# Side-chain changes in a minibinder against a bacterial nucleotidyltransferase

A leucine on one of the target's helices presents its hydrophobic side chain in a site otherwise rich in charged residues. The target is a bacterial polymerase beta nucleotidyltransferase domain-containing protein, and the binder is a helical minibinder of 68 residues. All structures and effects on binding described here come from computation, not experiment.

Target sequence: MYKRKLSDMDKKEFINTISDIICLKKDMMFAYIFGSFISKDEFNDIDIGVYINDIEEGTILKYELELECELEAIIRIPVDVRIINNAPISFVYNILRNKVLILDNDKDLRSDFEGLIYKKYFDIQYLRNEYLREIVNAAI

Starting binder sequence: SLFEAAFALFEEARGSLEKVEAVWDEQGPLLQALEGKMPDAEYKSYKRELGRIYFGLLREIAEAEARQ

Predicted complex (target, then binder):
């Protein structure tokens, strides 16, 4: 696996280039960059999470692959695109903890989506913690 | 290997939109079923390679038709 290093300024230039390309996608409501590209000194690829208006389940994979190919052809770095509309709660929560917002065509939709993810994630954590507390308090 | 098998099927379909789409209709769902069932780096690499093959073949067909 090929590891890459870029300065913070070079990373900003790639982010701006990606943003300029995806802003032309009218069905894309918002998008994040996440993963090792923004969180570490070394990375293999650029991870992008996207929210697509009216996405159909049968078209998800083609959409992701087409965008990955389009972006890589321009920026010459491998890209992994994930449509996050219905992605697992913990996956999206981990994006939200450390991401760069690179497109925001519907601030209210994005705010509602993020809020719902936080609520669901913490509701699961609350139930898990109540279960563990019950186990600790139970007689052996 | 899954890559070699898929590549061979797409190569046999080269030049025919109908055949390329038929291979994708089989290979796409198989790829999607692997998400979360293999190491993430391996999944991303396989996904990327399938995309390159599939969209590369579509581009070739479109370019050939534009020359007519």
């Amino acid at each position: 696996m090929y590891k890459r290093k870029l300065s913070d300024m070079d990373k900003k230039e790639f982010i701006n280039t990606i943003s300029d390309i995806i802003c032309l996608k009218k069905d894309m409501m918002f998008a994040y960059i996440f993963g090792s590209f923004i969180s570490k000194d070394e990375f293999n690829d650029i991870d992008i999470g996207v929210y697509i208006n009216d996405i159909e389940e049968g078209t998800i994979l083609k959409y992701e692959l087409e965008l990955e190919c389009e972006l890589e052809a321009i920026i010459r770095i491998p890209v992994d695109v994930r449509i996050i509309n219905n992605a697992p709660i913990s996956f999206v929560y981990n994006i939200l903890r450390n991401k760069v917002l690179i497109l925001d065509n519907d601030k209210d939709l994005r705010s509602d989506f993020e809020g719902l993810i936080y609520k669901k994630y913490f509701d699961i954590q609350y139930l898990r913690n109540e279960y563990l507390r019950e186990i600790v308090n139970a007689a052996i | 290997s899954l890559f070699e098998a898929a590549f061979a099927l797409f190569e046999e379909a080269r030049g025919s939109l109908e055949k390329v789409e038929a291979v994708w209709d089989e290979q796409g769902p198989l790829l999607q079923a692997l998400e979360g069932k293999m190491p993430d780096a391996e999944y991303k690499s396989y996904k990327r390679e399938l995309g390159r093959i599939y969209f590369g073949l579509l581009r070739e067909i479109a370019e050939a038709e534009a020359r007519q």

That leucine is L61. In the starting model, binder W24, L31, K47, Y54 and F55 cover the helical stretch from target L61 to E66. Binder E21, E35, K44, K47, R48 and R52 form salt bridges across the site. Each variant is compared with the reference, meaning the best design so far.

## R48L

Predicted binding is about the same with leucine at position 48 of binder helix 3, so the starting design remains the reference. The arginine pairs with target D45 and rests against P78, whereas the leucine lies against C69 and E72. Binder K47 also loses some packing and its hydrogen bond to the backbone of target V81. The new packing may roughly offset these losses.

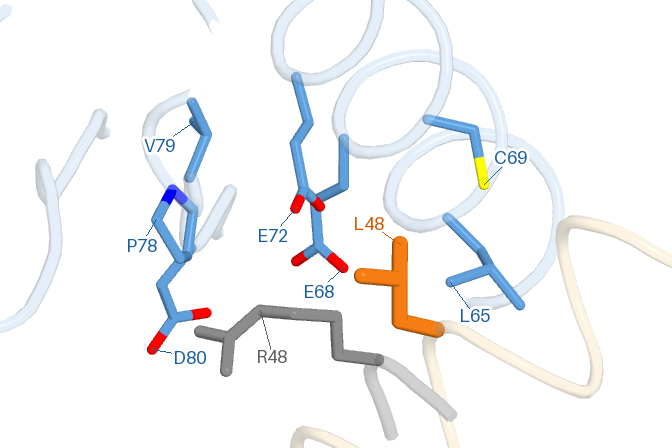
R48L near target C69, E72 and P78, with the old side chain in gray, the new one in orange and target residues in blue. Dashes in these pictures mark polar contacts in a single prediction; the text goes by what most predictions agree on, which may be fewer bonds.

## W24F

The modelled interface improves greatly with W24F, which becomes the reference. From binder helix 2, either ring lies against target L61, K62 and L65, so the contacts alone do not explain the gain. One possibility is that the bulky indole fits this helical surface less comfortably than a smaller side chain.

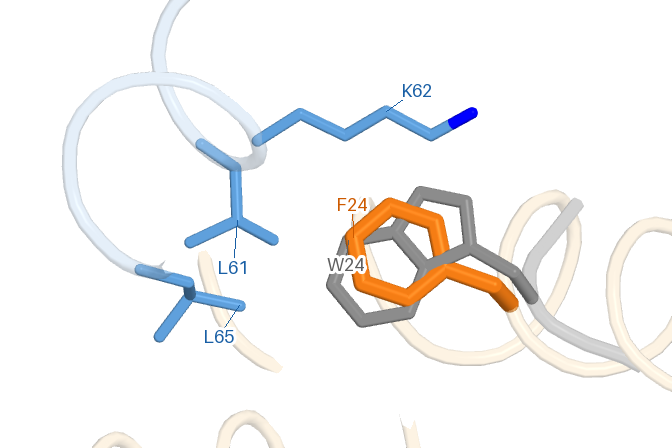
W24F beside target L61, K62 and L65.

## G36Y

G36Y is expected to help and is carried forward. The glycine, in a binder loop, has no lasting contact with the target, while tyrosine reaches A87, P88 and F91. Covering this hydrophobic patch with a broad ring is a plausible source of the gain.

Binder D40 and Y43 also engage target R82. The improvement comes despite the loss of the salt bridge from binder R52 to target E72, and despite binder E35 approaching the like-charged target E64.

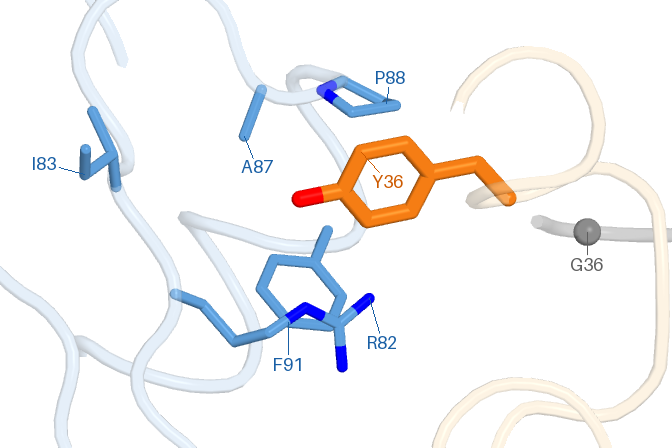
G36Y with target R82, A87, P88 and F91.

## A5E

A5E leaves predicted binding essentially unchanged and is not kept. Neither alanine nor glutamate makes steady contact with the target from this spot on binder helix 1, so the added charge has no evident partner there.

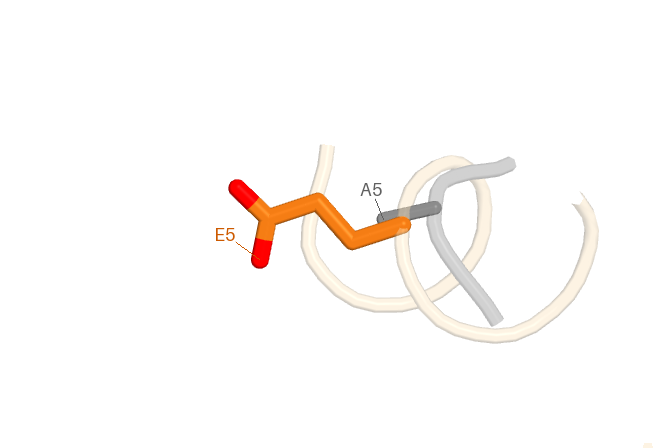
A5E, with no target residue near enough to be drawn.

## S16D

By the score, S16D is level with the reference, which stays in place. This binder loop position does not engage the target as serine or as aspartate, consistent with the neutral result.

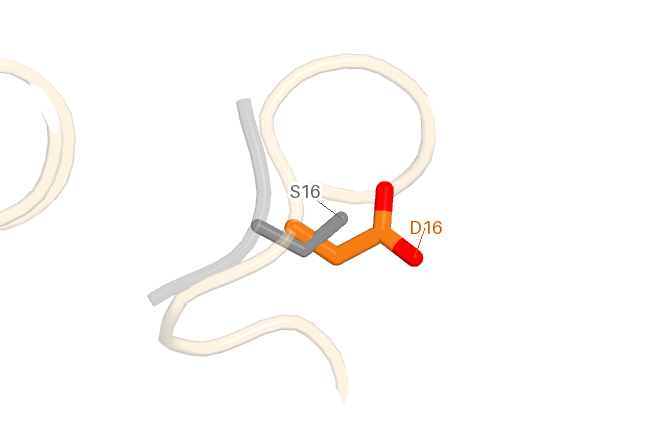
S16D, with no target residue within drawing range.

## D40E

Little difference is expected from D40E, and aspartate is retained. Either acid on binder helix 3 forms a salt bridge with target R82, suggesting that the pairing tolerates an extra methylene. New packing between binder Y36 and the same arginine brings no clear benefit.

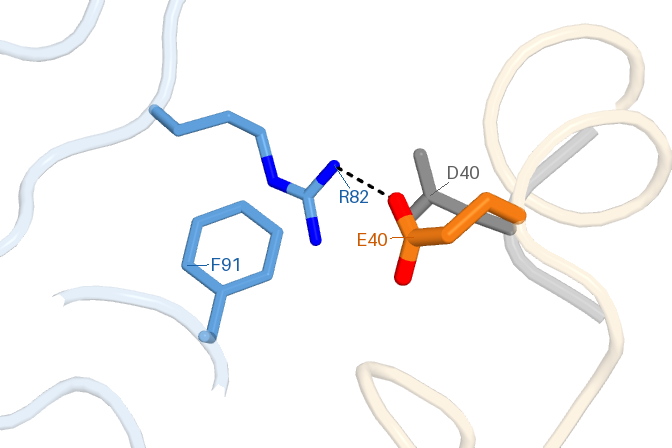
D40E alongside target R82 and F91.

## L2V

Predicted binding is stronger with L2V, which joins W24F and G36Y in the reference. Neither residue at this position on binder helix 1 holds a contact with the target, so the effect is presumably indirect.

Elsewhere, binder Q32 settles against target L61, and binder L50 against L61 and L65. Binder Y43 leaves target R82, and binder Y54 loses its hydrogen bond to target K62. The smaller valine may let the helices sit better over the target's leucines.

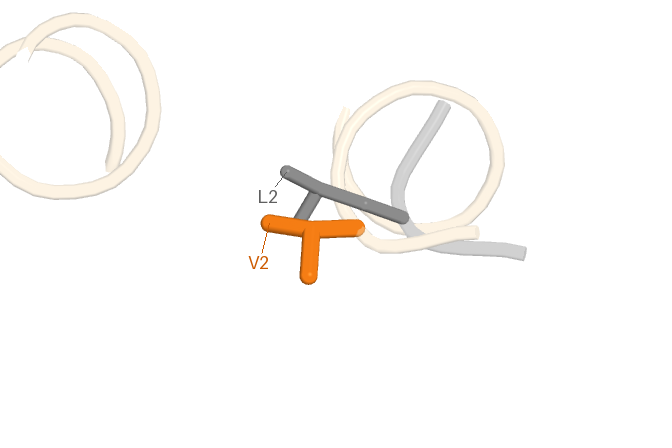
L2V, with the old binder laid onto the new pose and no target residue close enough to show.

## Y36Q

The modelled interface deteriorates sharply with Y36Q, so tyrosine stays in the binder loop. Its ring spans target A87, P88 and F91, whereas glutamine only grazes P88. Binder Q32 also comes off target I60 and L61. A flexible, polar amide appears to be a poor substitute for an aromatic face on this nonpolar patch.

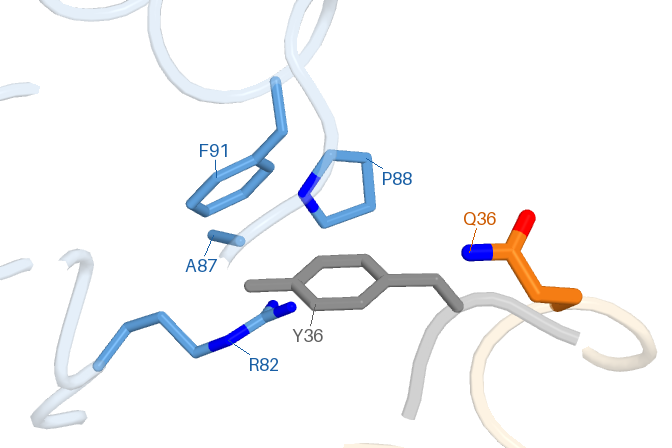
Y36Q near target A87, P88 and F91.

## F24Q

F24Q is expected neither to help nor to hurt, and the reference keeps phenylalanine. Glutamine on binder helix 2 stays against target K62 but gives up L61 and L65, while binder P29 gains contact with target G58. An aromatic ring thus seems dispensable here, which fits the idea that W24F helps mainly by removing bulk.

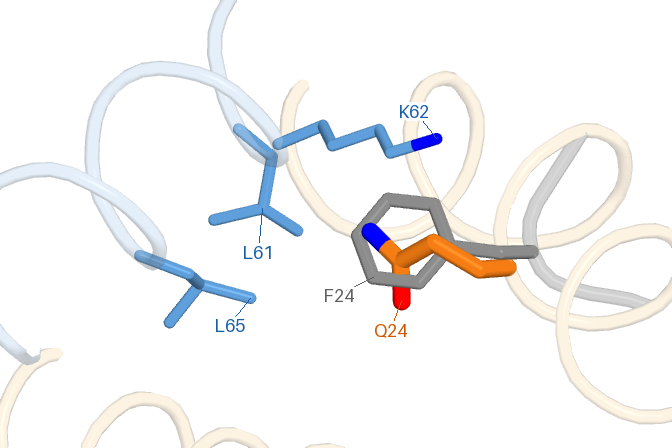
F24Q facing target L61, K62 and L65.

## G28N

The G28N variant is inferior by the score and is set aside. Glycine on binder helix 2 only brushes target L61. Asparagine presses against G58 and L61 and forms hydrogen bonds to the backbone of E57 and L61.

However, binder Q32 loses its packing against target I60 and L61, as does binder K47 against target E64. A side chain at this close approach may displace more useful interactions than it adds.

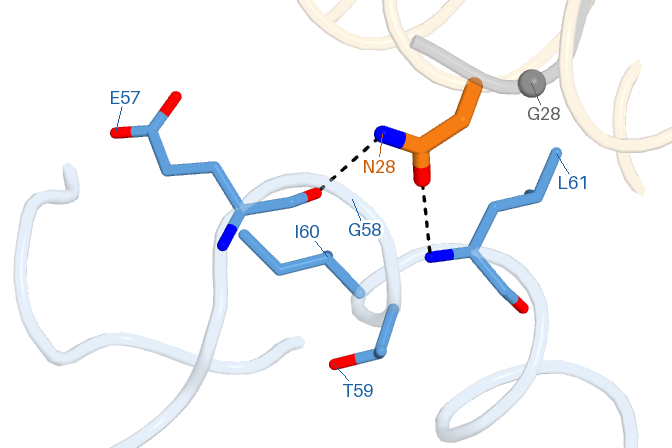
G28N beside the target stretch from E57 to L61.

## K44N

Predicted binding is weaker with K44N, and the change is dropped. From binder helix 3, lysine forms salt bridges with target D45 and D47 and lies along D80. Asparagine stays against D80 and hydrogen bonds to it and to R82, but the salt bridges disappear, as does the one between binder K47 and target D80. A short, neutral amide probably cannot replace a positive charge in this acidic cluster.

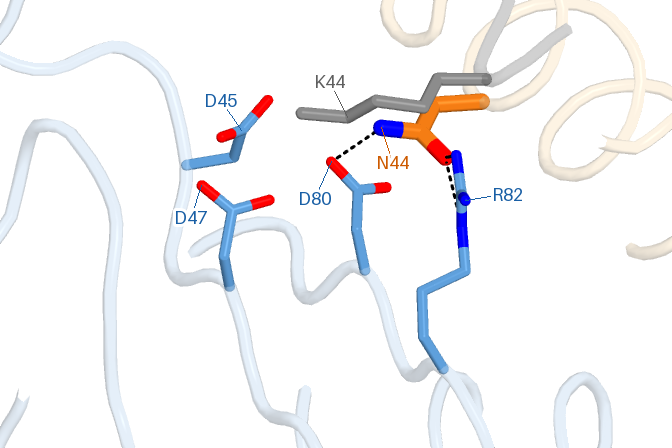
K44N among target D45, D47, D80 and R82.

## F24D

F24D is expected to hurt and is not adopted. Aspartate on binder helix 2 gains a salt bridge with target K62 but forfeits the ring's packing against L61, K62 and L65. Since glutamine also leaves the leucines and is tolerated, the likelier costs are a charged group beside a hydrophobic surface and the lost packing along K62.

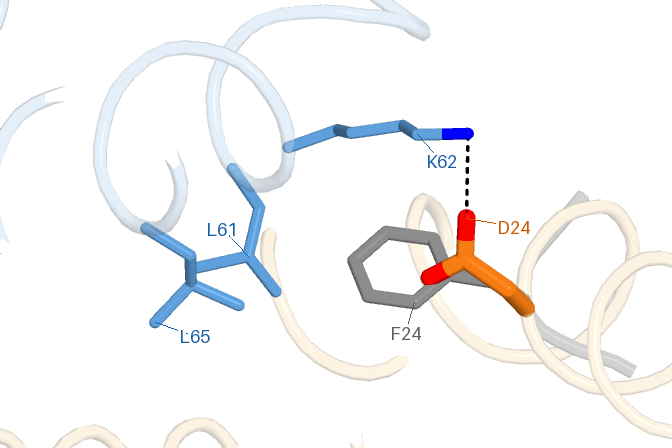
F24D next to target L61, K62 and L65.

## Y54A

With Y54A the modelled interface deteriorates, so tyrosine is retained on binder helix 3. In the reference it only skims target K62, and alanine has no steady target contact. Binder F24 and L50 both lose their hold on target L61, although binder L31 gains one. The tyrosine may matter chiefly as a support for its neighbours.

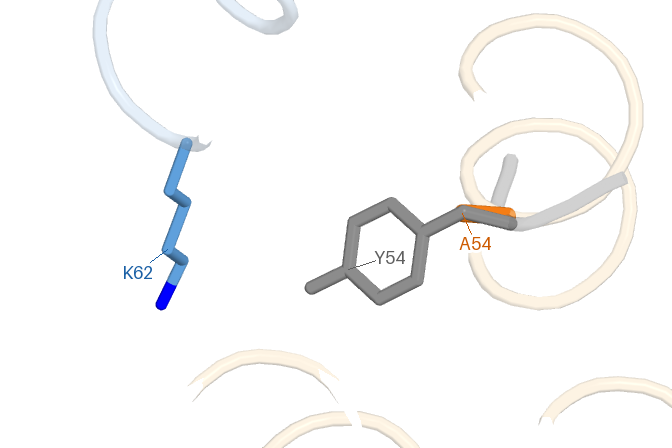
Y54A with target K62.

## Y43V

Y43V is far inferior by the score and is discarded. Direct contact from this position on binder helix 3 is marginal either way: tyrosine grazes target L61, and valine grazes R82. Packing is lost between binder E35 and target R82, binder K47 and target E64, and binder F55 and target C69.

The residue's own contacts do not explain so large a decline. The ring may brace the binder, and beta-branched valine is also less suited to a helix.

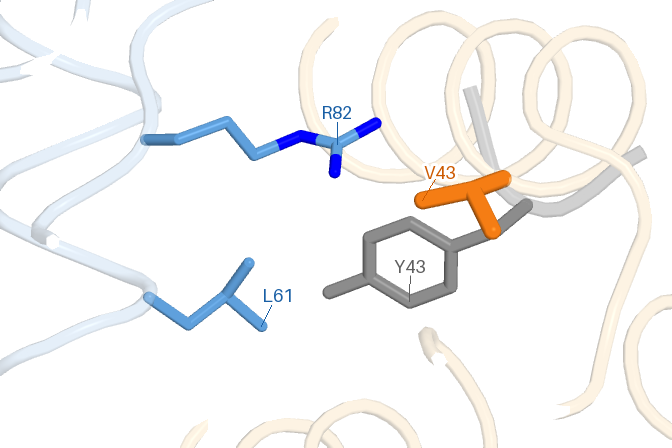
Y43V near target L61 and R82.

## Y36I

Predicted binding is much weaker with Y36I, and the reference stands. Isoleucine in the binder loop keeps contact with target P88 but misses A87 and F91, and binder Q32 again comes off target I60 and L61. Taken with Y36Q, this suggests that hydrophobicity alone is insufficient and that the patch calls for the reach and flat shape of a ring.

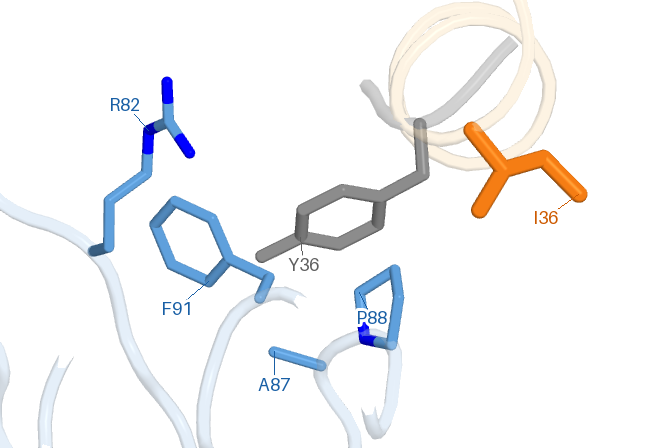
Y36I alongside target A87, P88 and F91.

## F24L

The modelled interface holds steady with F24L, which is not carried forward. Like glutamine at this helix 2 position, leucine keeps only the contact with target K62. Binder P29 meets target G58 and binder L31 meets target L61, perhaps making up for the missing ring.

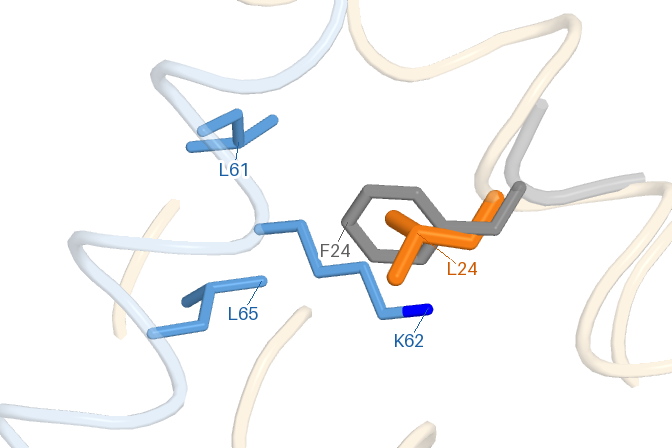
F24L with target L61, K62 and L65.

## F55P

F55P is expected to hurt badly, so phenylalanine stays. Its ring on binder helix 3 covers target L65, E66 and C69. Proline keeps L65 and C69 but loses E66, and binder L50 parts from target L61. New hydrogen bonds from binder Q32 to the target backbone do not compensate. Proline lacks the amide hydrogen that a helix needs, so backbone strain probably adds to the lost packing.

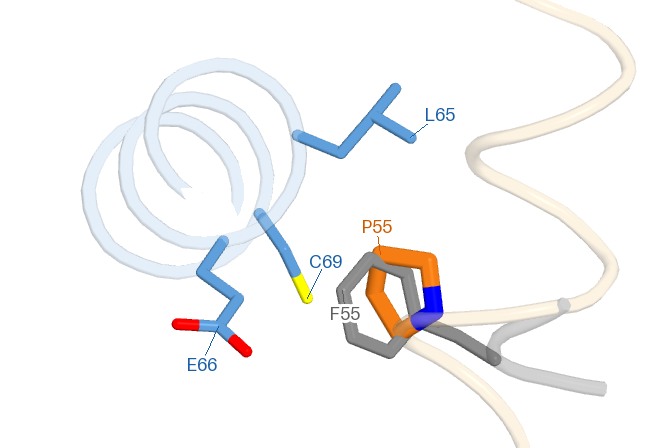
F55P beside target L65, E66 and C69.

## L2V/W24F/G36Y

The best design overall carries L2V/W24F/G36Y. Its predicted binding is far stronger than that of the starting design, and its interface is modelled with confidence.

Final binder sequence: SVFEAAFALFEEARGSLEKVEAVFDEQGPLLQALEYKMPDAEYKSYKRELGRIYFGLLREIAEAEARQ

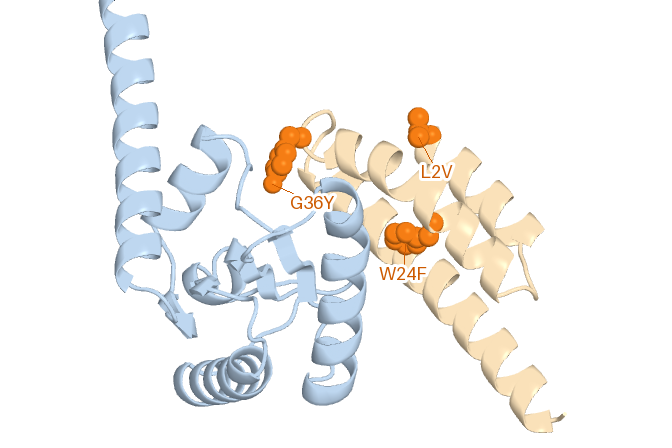
The whole final complex, with the target in pale blue, the binder in pale orange and the side chains that differ from the start as orange spheres.

## What this target wants from a binder

The predictions favor covering two hydrophobic areas. Binder F24, Q32, L50 and F55 lie along the target helix around L61 and L65, while binder Y36 covers target A87, P88 and F91. Tyrosine is preferred at position 36 over glycine, glutamine and isoleucine. Position 24 accepts phenylalanine, leucine or glutamine, but fares worse with tryptophan or aspartate.

Around these areas, the models favor complementary charge. Binder K44 pairs with target D45 and D47, and binder K47 with target E64, E68 and D80. Binder E35 and either acid at position 40 meet target R82, while binder E21 and D25 meet target K62. These pairings may not count equally, since K44N weakens predicted binding and R48L does not.

Within the binder, the predictions also favor valine over leucine at position 2 and keeping Y43 and Y54, although these residues have little or no direct contact with the target. They argue against crowding position 28 with asparagine or putting proline into the helix at 55, even though both changes bring new hydrogen bonds to the interface.